# Minibinder edits against an actinomycete DUF6879 protein

The target is a DUF6879 domain-containing protein from Actinomycetes, possibly one domain of it.

Target sequence: MESISPEQRSALLWAGRPFLKLELRDSYAIDDALFDAWRRGDDRAVADSMAPWLKQVETVKAAGLRLRRVRVVSEPLSQYQRTLFDISHFGVDAGEELRWLPRRLVSGLPLPGNDTFVMDDLVMFNVHGGNDEQVEIQLDRDPDLVEFCRNAFESAWDLATPHHEYKPA

Starting binder: MDYDNLEIEEFIEELDVDDYTVYVFTDKDGNTLFVYVDKDDPDDATPLVRPKGSEFMYFVDVDWKEILENR

Predicted structure:
């Protein structure tokens, strides 16, 4: 387990690598141009903010690979997660497989303690402080930890509801 | 927003990422520029900006050759 910079994580994520993403929080303390554009109804700015992510999804799909994401959420949705729910059609239409998992369904599920990216040969964890700010990014290549996180993701995936079928109140 | 007019402040690092050499810069506003240069073709590069506080990156139309030359 080692700490890495945001730049190292970003560079690994964009390089056209497939990944599984497990997201465990109801909110994140971020100053995000995407959310600002969404709040003011600026559809073009929203699309521009998402363009790099959508190209990554397209590249992975064109290679015959998958990007899968599970968002573990409390219900009713936080304002943060309601916003993500409302904009997720962009990524799903581009080929991202997104599922939603209400927290009431995970009480007995063995999950990692932090938000997790799982790749073929590594995991990355996003560690947050008590005020929802990201405070550390961890990387680990231990095959046993990678396998644990992959199995945890698959268990969550099997319980989760596909985006098009999920009907939050 | 439009990030085509980044005022580069500092060259941060060079990363070895699969088939790319990735050059990382900051601008004066705290945004991060990533220049992905193909290891087999130094004229083939993709510049992206990660706005301050964002997990997402934008394609940008910047003179990445000049930026690399002046690092």
């Amino acid at each position: 387990m080692e700490s890495i910079s945001p730049e190292q994580r970003s560079a690994l994520l964009w390089a056209g690598r497939p990944f599984l993403k497990l997201e465990l929080r109801d909110s994140y303390a971020i100053d995000d141009a995407l959310f600002d554009a969404w709040r003011r109804g600026d559809d073009r700015a929203v699309a521009d903010s998402m363009a790099p992510w959508l190209k990554q999804v397209e590249t992975v799909k064109a290679a015959g690979l998958r990007l899968r994401r599970v968002r573990v959420v409390s219900e009713p949705l936080s304002q943060y997660q309601r916003t993500l729910f409302d904009i997720s059609h962009f990524g799903v239409d581009a080929g991202e497989e997104l599922r939603w998992l209400p927290r009431r369904l995970v009480s007995g599920l063995p999950l990692p303690g932090n938000d997790t990216f799982v790749m073929d040969d590594l995991v990355m964890f996003n560690v947050h402080g008590g005020n929802d700010e990201q405070v550390e990014i961890q990387l680990d290549r231990d095959p046993d930890l990678v396998e644990f996180c992959r199995n945890a993701f698959e268990s969550a995936w099997d319980l989760a509801t596909p985006h098009h079928e999920y009907k939050p109140a | 927003m439009d990030y085509d007019n980044l005022e580069i402040e500092e060259f941060i690092e060079e990363l070895d990422v699969d088939d790319y050499t990735v050059y990382v810069f900051t601008d004066k506003d705290g945004n991060t520029l990533f220049v992905y240069v193909d290891k087999d073709d130094p004229d083939d590069a993709t510049p992206l900006v990660r706005p301050k506080g964002s997990e997402f990156m934008y394609f940008v139309d910047v003179d990445w050759k000049e930026i690399l030359e002046n690092r």

All structures and binding outcomes here are computed predictions, not measurements.

## Val24 to Arg, Gly53 to Tyr

This pair of edits is likely a setback, and the starting binder remains the template, the best design so far. In it, strand residue Val24 rests against target Glu7, and loop residue Gly53 grazes target Asp31. The mutant has no reliable pose, perhaps because a larger side chain does not fit.

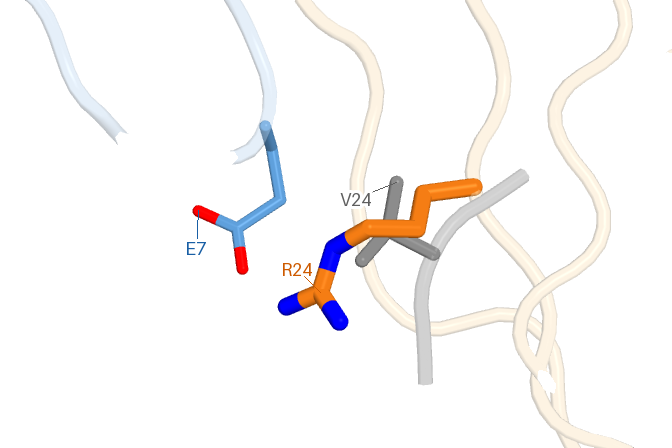
Val24 to Arg beside target Glu7, with the old side chain gray, the new one orange and target residues blue. Here and below, any dashes link polar atoms that lie close in one sampled model; some don't hold up in repeat predictions, and the text doesn't count them.

## Val17 to Lys, Phe56 to Tyr

My guess is that these edits weaken binding. Strand residue Val17 covers target Ala11 and Leu12, while loop residue Phe56 meets target Leu34 and Trp53. Both nonpolar contacts may resist added polarity, though the mutant's placement is too uncertain to tell.

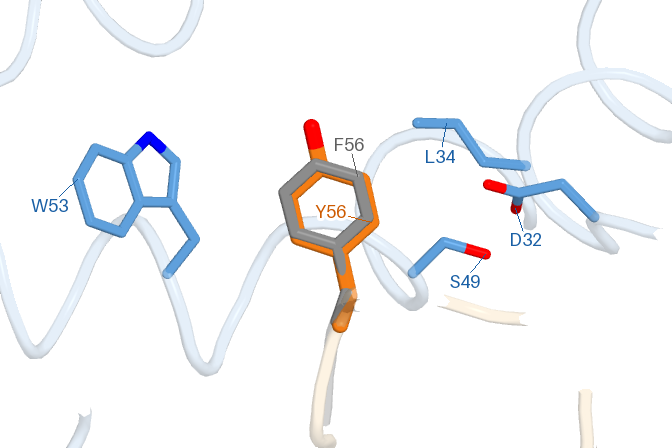
Phe56 to Tyr, overlaid on the earlier pose, with target Leu34 and Trp53.

## Arg50 to Phe, Glu55 to Asp

The predicted verdict on this mutant is an impaired binder, with no dependable pose. Strand residue Arg50 forms a salt bridge with target Glu7 and hydrogen bonds to target Ser10 and the Pro6 backbone, which phenylalanine cannot replace. In the loop, aspartate may be too short for Glu55's salt bridge to target Arg9.

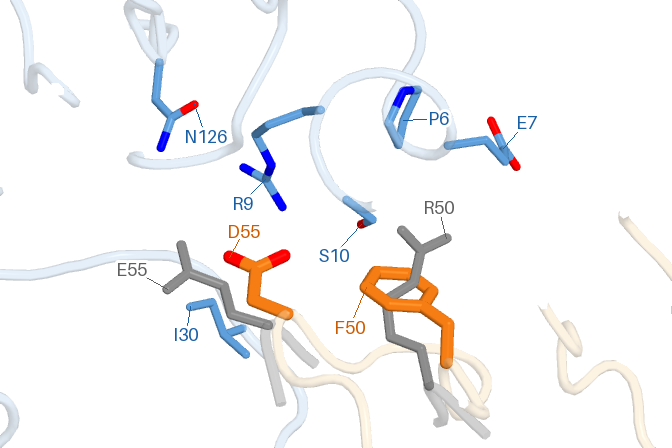
Arg50 to Phe and Glu55 to Asp, with target Pro6, Glu7, Arg9 and Ser10.

## Phe56 to Glu, Tyr58 to Phe

With these loop edits, the binder is predicted to hold the target far more tightly, and it becomes the template. Position 56 leaves target Leu34, keeps Trp53 and adds Pro52 and Gln56. Position 58 gives up target Asp48 and a hydrogen bond to Ser49, lying instead against Pro52 and Lys55.

The loop appears to settle along this target helix, while binder Tyr20 and Val22 reach target Ala15 and Ala11. Neither edit can be credited alone.

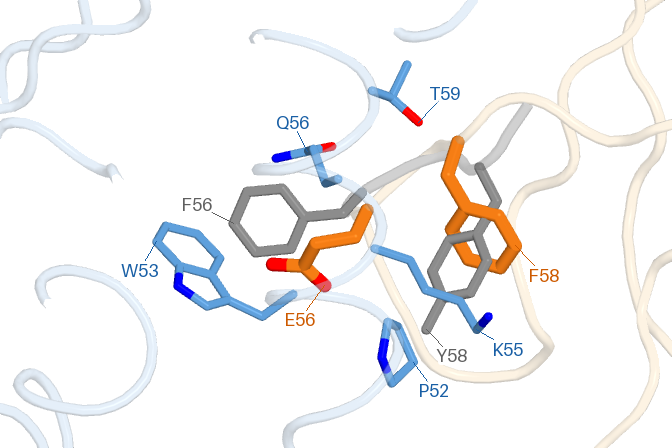
Phe56 to Glu and Tyr58 to Phe, the old binder overlaid on the new pose, with target Pro52, Trp53, Lys55 and Gln56.

## Tyr20 to Lys, Tyr36 to Phe

Introduce these strand edits and predicted binding improves, giving a new template. Lys20 only brushes target Ala15, where tyrosine packed. Phe36 loses tyrosine's hydrogen bonds to the backbone of target Ser10 and Ala11 but still covers Ala11, Trp14 and Ala15, a nonpolar patch that may suit a plain ring. Binder Glu56 also gains a hydrogen bond to target Gln56.

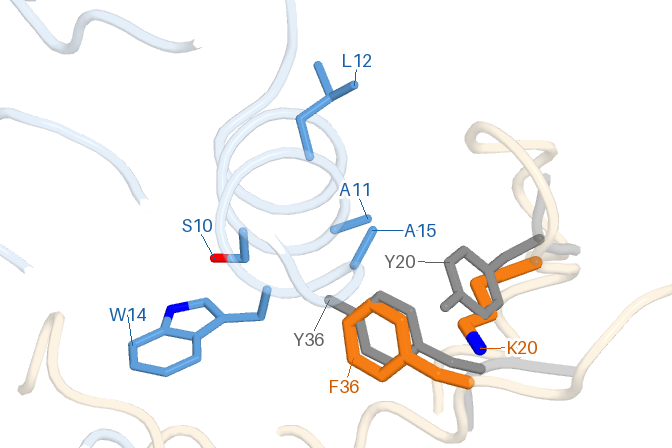
Tyr36 to Phe and Tyr20 to Lys, with target Ser10, Ala11, Trp14 and Ala15.

## Leu15 to Phe, Lys20 to Glu

The call for this pair is that predicted binding is down. Strand position 15 spreads from target Gln8 onto Glu7 and Ala11, while Glu20 loses the faint touch on target Ala15. The ring may crowd its neighbors, since binder Val17 leaves target Ala11 and Phe36 leaves target Ala15.

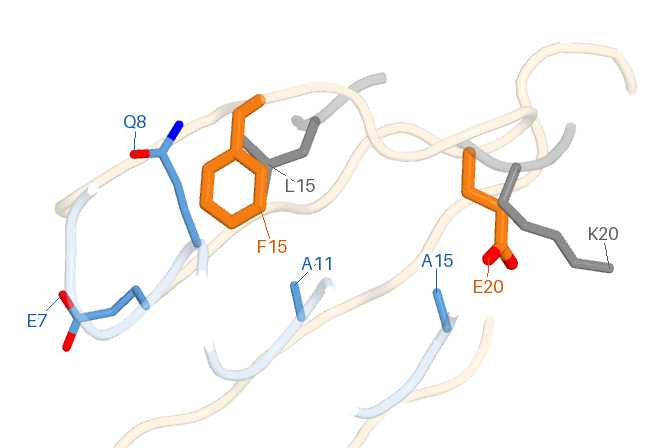
Leu15 to Phe and Lys20 to Glu, with target Glu7, Gln8, Ala11 and Ala15.

## Val17 to Ile, Ser54 to Asn

Together these are likely a large setback. Ile17 keeps target Leu12 but loses Ala11, and loop residue Asn54 loses serine's slight contact with target Pro52. Binder Pro51 and Glu56 also leave that proline, and Glu55 trades target Arg9 for Lys21, suggesting a displaced loop.

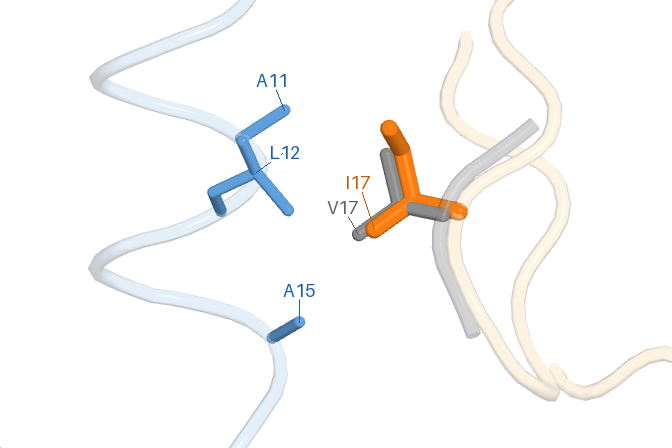
Val17 to Ile, with target Ala11, Leu12 and Ala15.

## Leu48 to Ile, Phe59 to Leu

I expect these edits to weaken binding greatly. Strand position 48 still meets target Trp14. Loop residue Leu59 keeps the packing and backbone hydrogen bond with target Thr59 but no longer reaches Ala62. The ring's reach may matter, although so small a contact change hardly explains the drop.

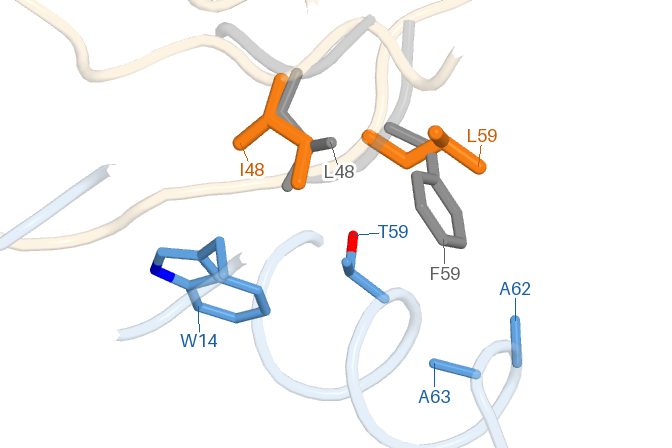
Phe59 to Leu and Leu48 to Ile, with target Trp14, Thr59 and Ala62.

## Met57 to Lys, Phe59 to Asn

The predicted verdict here is a severely impaired binder that finds no convincing pose. In the template's loop, Met57 lies on target Ser10 and Trp14 and makes a backbone hydrogen bond to target Gln56, while Phe59 covers target Thr59 and Ala62. Polar replacements probably forfeit the packing that ties the loop to both target helices.

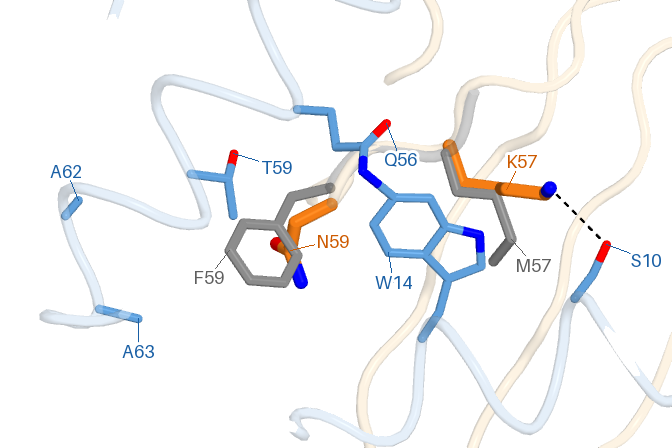
Met57 to Lys and Phe59 to Asn, with target Ser10, Trp14, Gln56, Thr59 and Ala62.

## Val22 to Ile, Phe34 to Arg

This mutant is predicted to bind far more loosely than the template, and its pose is unresolved. Val22 sits on target Ala11, and Phe34 on target Glu7 and Ser10. Arginine could in principle pair with that glutamate, but these strand positions may depend more on shape.

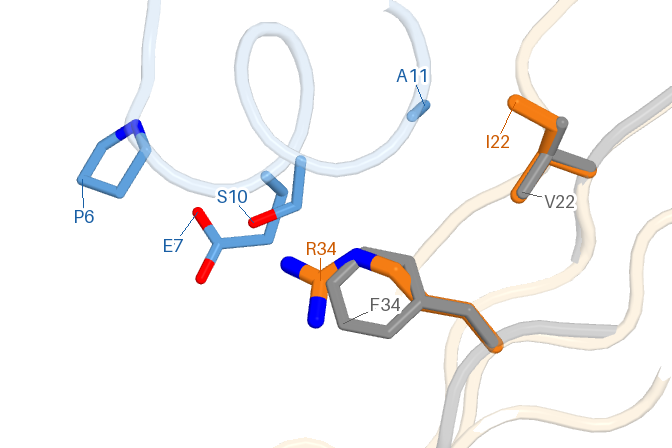
Phe34 to Arg and Val22 to Ile, overlaid on the earlier pose, with target Glu7, Ser10 and Ala11.

## Ile12 to Leu, Asn70 to Gly

Make these edits and the result is better predicted binding, so both enter the template. Neither strand position 12 nor helix position 70 steadily touches the target, before or after. Binder Arg50 regains its hydrogen bond to the target Pro6 backbone, but any effect of the edits seems indirect.

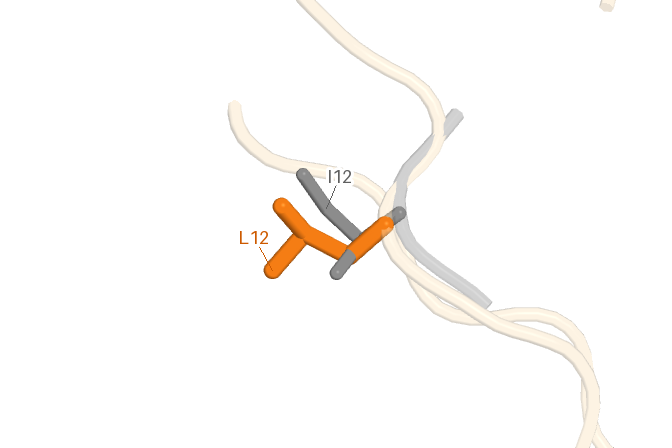
Ile12 to Leu, with no target residue close enough to draw.

## Glu13 to Gln, Phe34 to Val

Here the prediction is that binding is sharply down, with no trustworthy pose. Glutamine removes a like charge from the strand near target Glu7, which ought to help. Valine, however, may be too small to replace Phe34 against target Glu7 and Ser10.

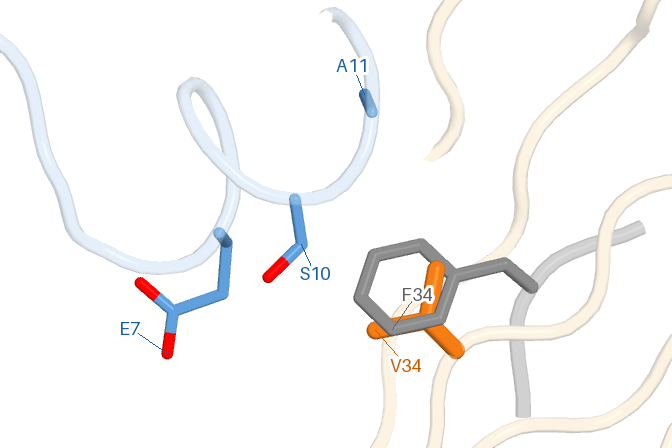
Phe34 to Val, with target Glu7, Ser10 and Ala11.

## Met1 to Trp, Glu56 to Tyr

This combination is likely a step backward. The binder's first residue stays clear of the target. Tyr56 still contacts target Pro52, Trp53 and Gln56 but lacks glutamate's hydrogen bond to Gln56. Binder Glu55 also loses its salt bridge to target Arg9, and Arg50 its bond to the target Pro6 backbone, so weaker polar anchoring may be responsible.

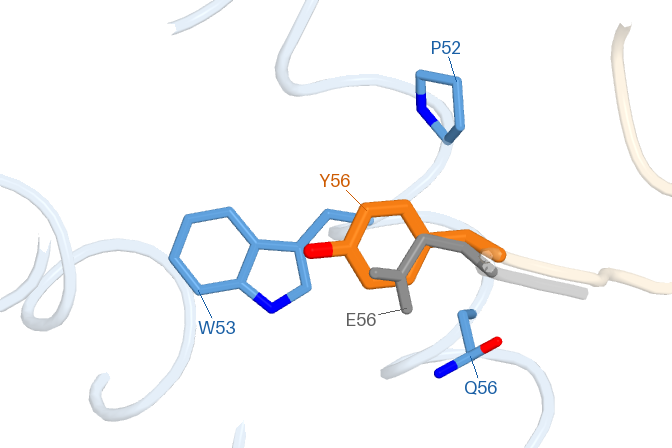
Glu56 to Tyr, with target Pro52, Trp53 and Gln56.

## Met1 to Pro, Asp18 to Gly

My guess is that these edits leave binding about unchanged, and the template stands. Position 1 again makes no lasting contact. Gly18 gives up the loop aspartate's salt bridge to target Arg17, which therefore seems dispensable, while binder Leu15 picks up target Glu7.

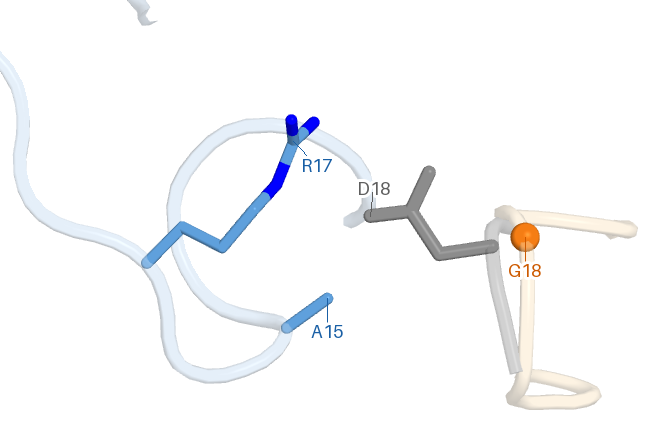
Asp18 to Gly, with target Ala15 and Arg17.

## Phe36 to Pro, Glu56 to Asn

The computed verdict is a much poorer binder. Asn56 preserves glutamate's contacts, including the hydrogen bond to target Gln56. Pro36 loses all of the ring's packing on target Ala11, Trp14 and Ala15, and binder Phe59 leaves target Ala62. Proline also tends to disrupt strands, making it the likelier cause.

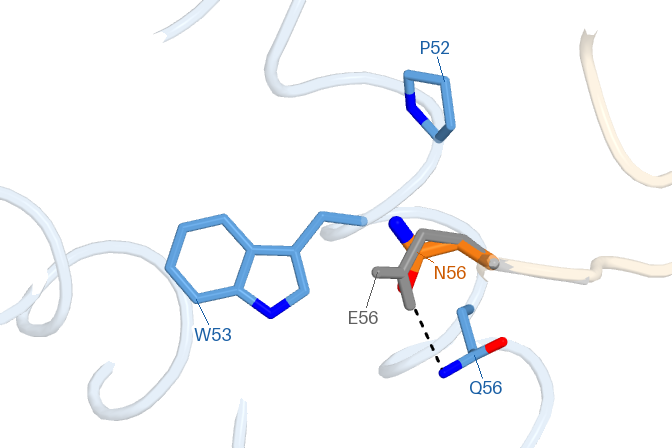
Glu56 to Asn, with target Pro52, Trp53 and Gln56.

## Glu13 to Leu, Phe34 to Tyr

The binder carrying these edits is predicted to be far weaker than the template, with no settled pose. Leucine removes the charge near target Glu7, and tyrosine adds a hydroxyl to the ring against target Glu7 and Ser10. Either could be responsible.

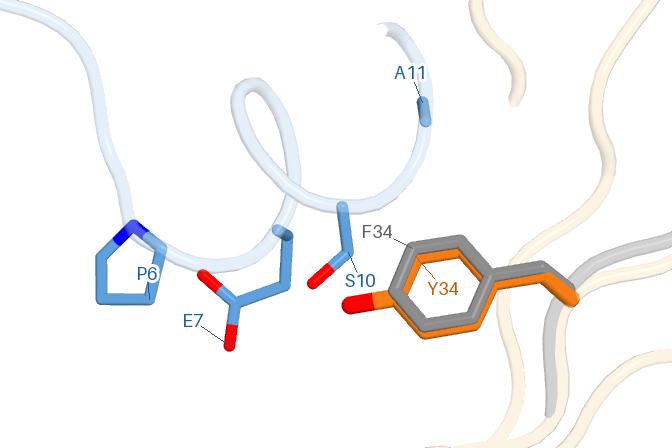
Phe34 to Tyr, with target Pro6, Glu7, Ser10 and Ala11.

## Phe34 to Val, Pro51 to Val

Introduce these two valines and predicted binding declines steeply, leaving the pose uncertain. They replace the ring on target Glu7 and Ser10 and the rigid loop residue against target Pro52. Val34 has now fared badly with different partner edits, which points toward a need for the ring.

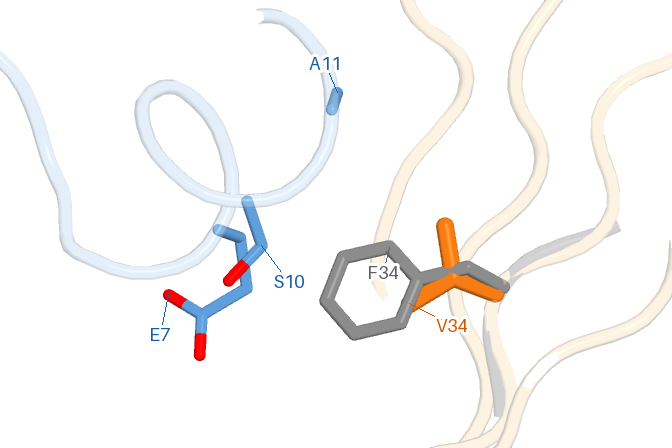
Phe34 to Val, overlaid on the earlier pose, with target Glu7, Ser10 and Ala11.

## Phe34 to Tyr, Phe58 to Leu

The call for this mutant is that modelled binding is down. Tyr34 keeps target Glu7 and Ser10, so the hydroxyl need not abolish docking. The pose shifts, however: Leu58 trades target Pro52 and Lys55 for Ser49, and binder Pro51 and Glu56 also leave target Pro52. Leucine may seat the loop less well.

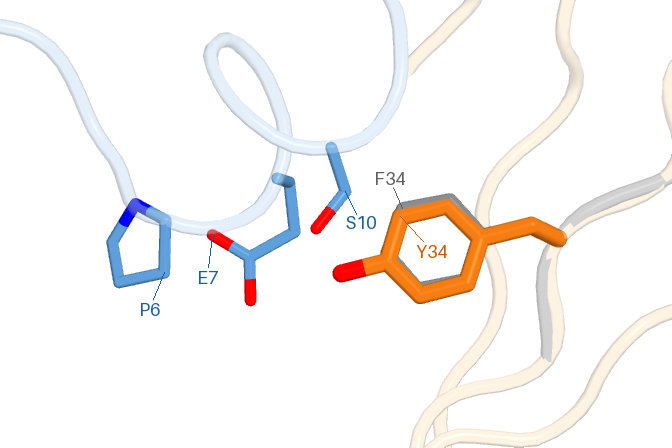
Phe34 to Tyr, the old binder overlaid on the new pose, with target Pro6, Glu7 and Ser10.

## Glu13 to Ala, Phe58 to Trp

These edits are likely a major setback. Ala13 no longer meets target Glu7, and Trp58 moves from target Pro52 and Lys55 to Asp48 and Ser49. In the shifted pose, binder Pro51 loses target Pro52, and Glu56 loses both it and Trp53. Tyrosine, leucine and tryptophan at 58 all sit toward target Ser49, suggesting that phenylalanine best holds the loop in register.

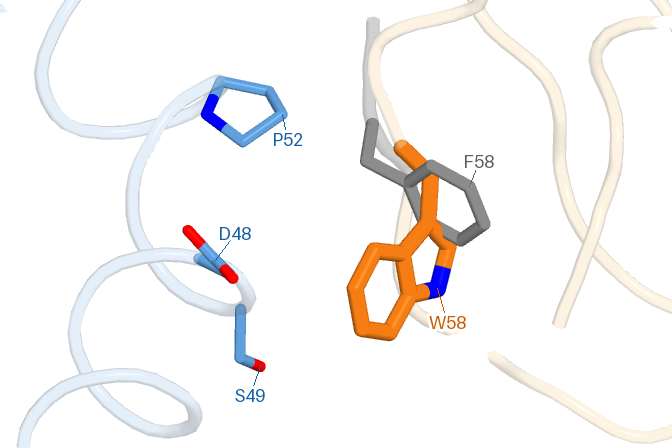
Phe58 to Trp, the old binder overlaid on the new pose, with target Asp48, Ser49 and Pro52.

## What the target wants

The best design carries Ile12 to Leu, Tyr20 to Lys, Tyr36 to Phe, Phe56 to Glu, Tyr58 to Phe and Asn70 to Gly. It is predicted to bind far better than the start, with a confidently modelled interface.

Final binder: MDYDNLEIEEFLEELDVDDKTVYVFTDKDGNTLFVFVDKDDPDDATPLVRPKGSEEMFFVDVDWKEILEGR

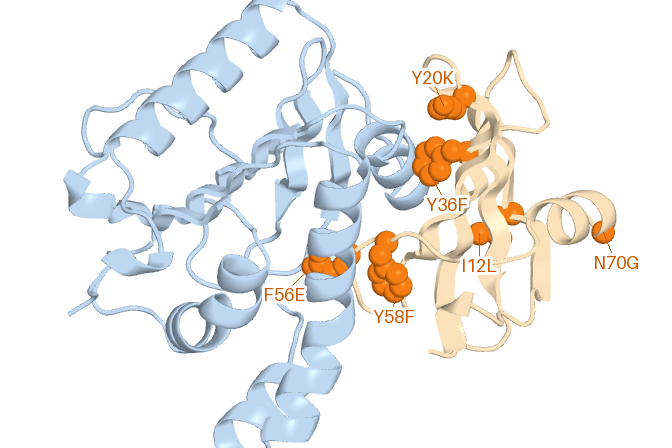
The final complex, with the target pale blue, the binder pale orange and the changed side chains as orange spheres.

The predictions favor nonpolar strand residues against the target's N-terminal helix: Phe34 on target Glu7 and Ser10, Phe36 and Leu48 on target Trp14, and compact valines at 17 and 22 on target Ala11. Binder Arg50 and Glu55 supply complementary charges for target Glu7 and Arg9.

In the binder's loop, they favor Pro51 and Phe58 on target Pro52, Glu56 hydrogen bonding to target Gln56, Met57 on target Trp14, and Phe59 reaching target Ala62.

They disfavor replacing those phenylalanines, enlarging the residues around target Ala11, or sliding the loop toward target Ser49. Removing binder Glu13's apparent repulsion with target Glu7 never rescues a mutant. Because every edit comes paired with another, each single-position preference remains an inference.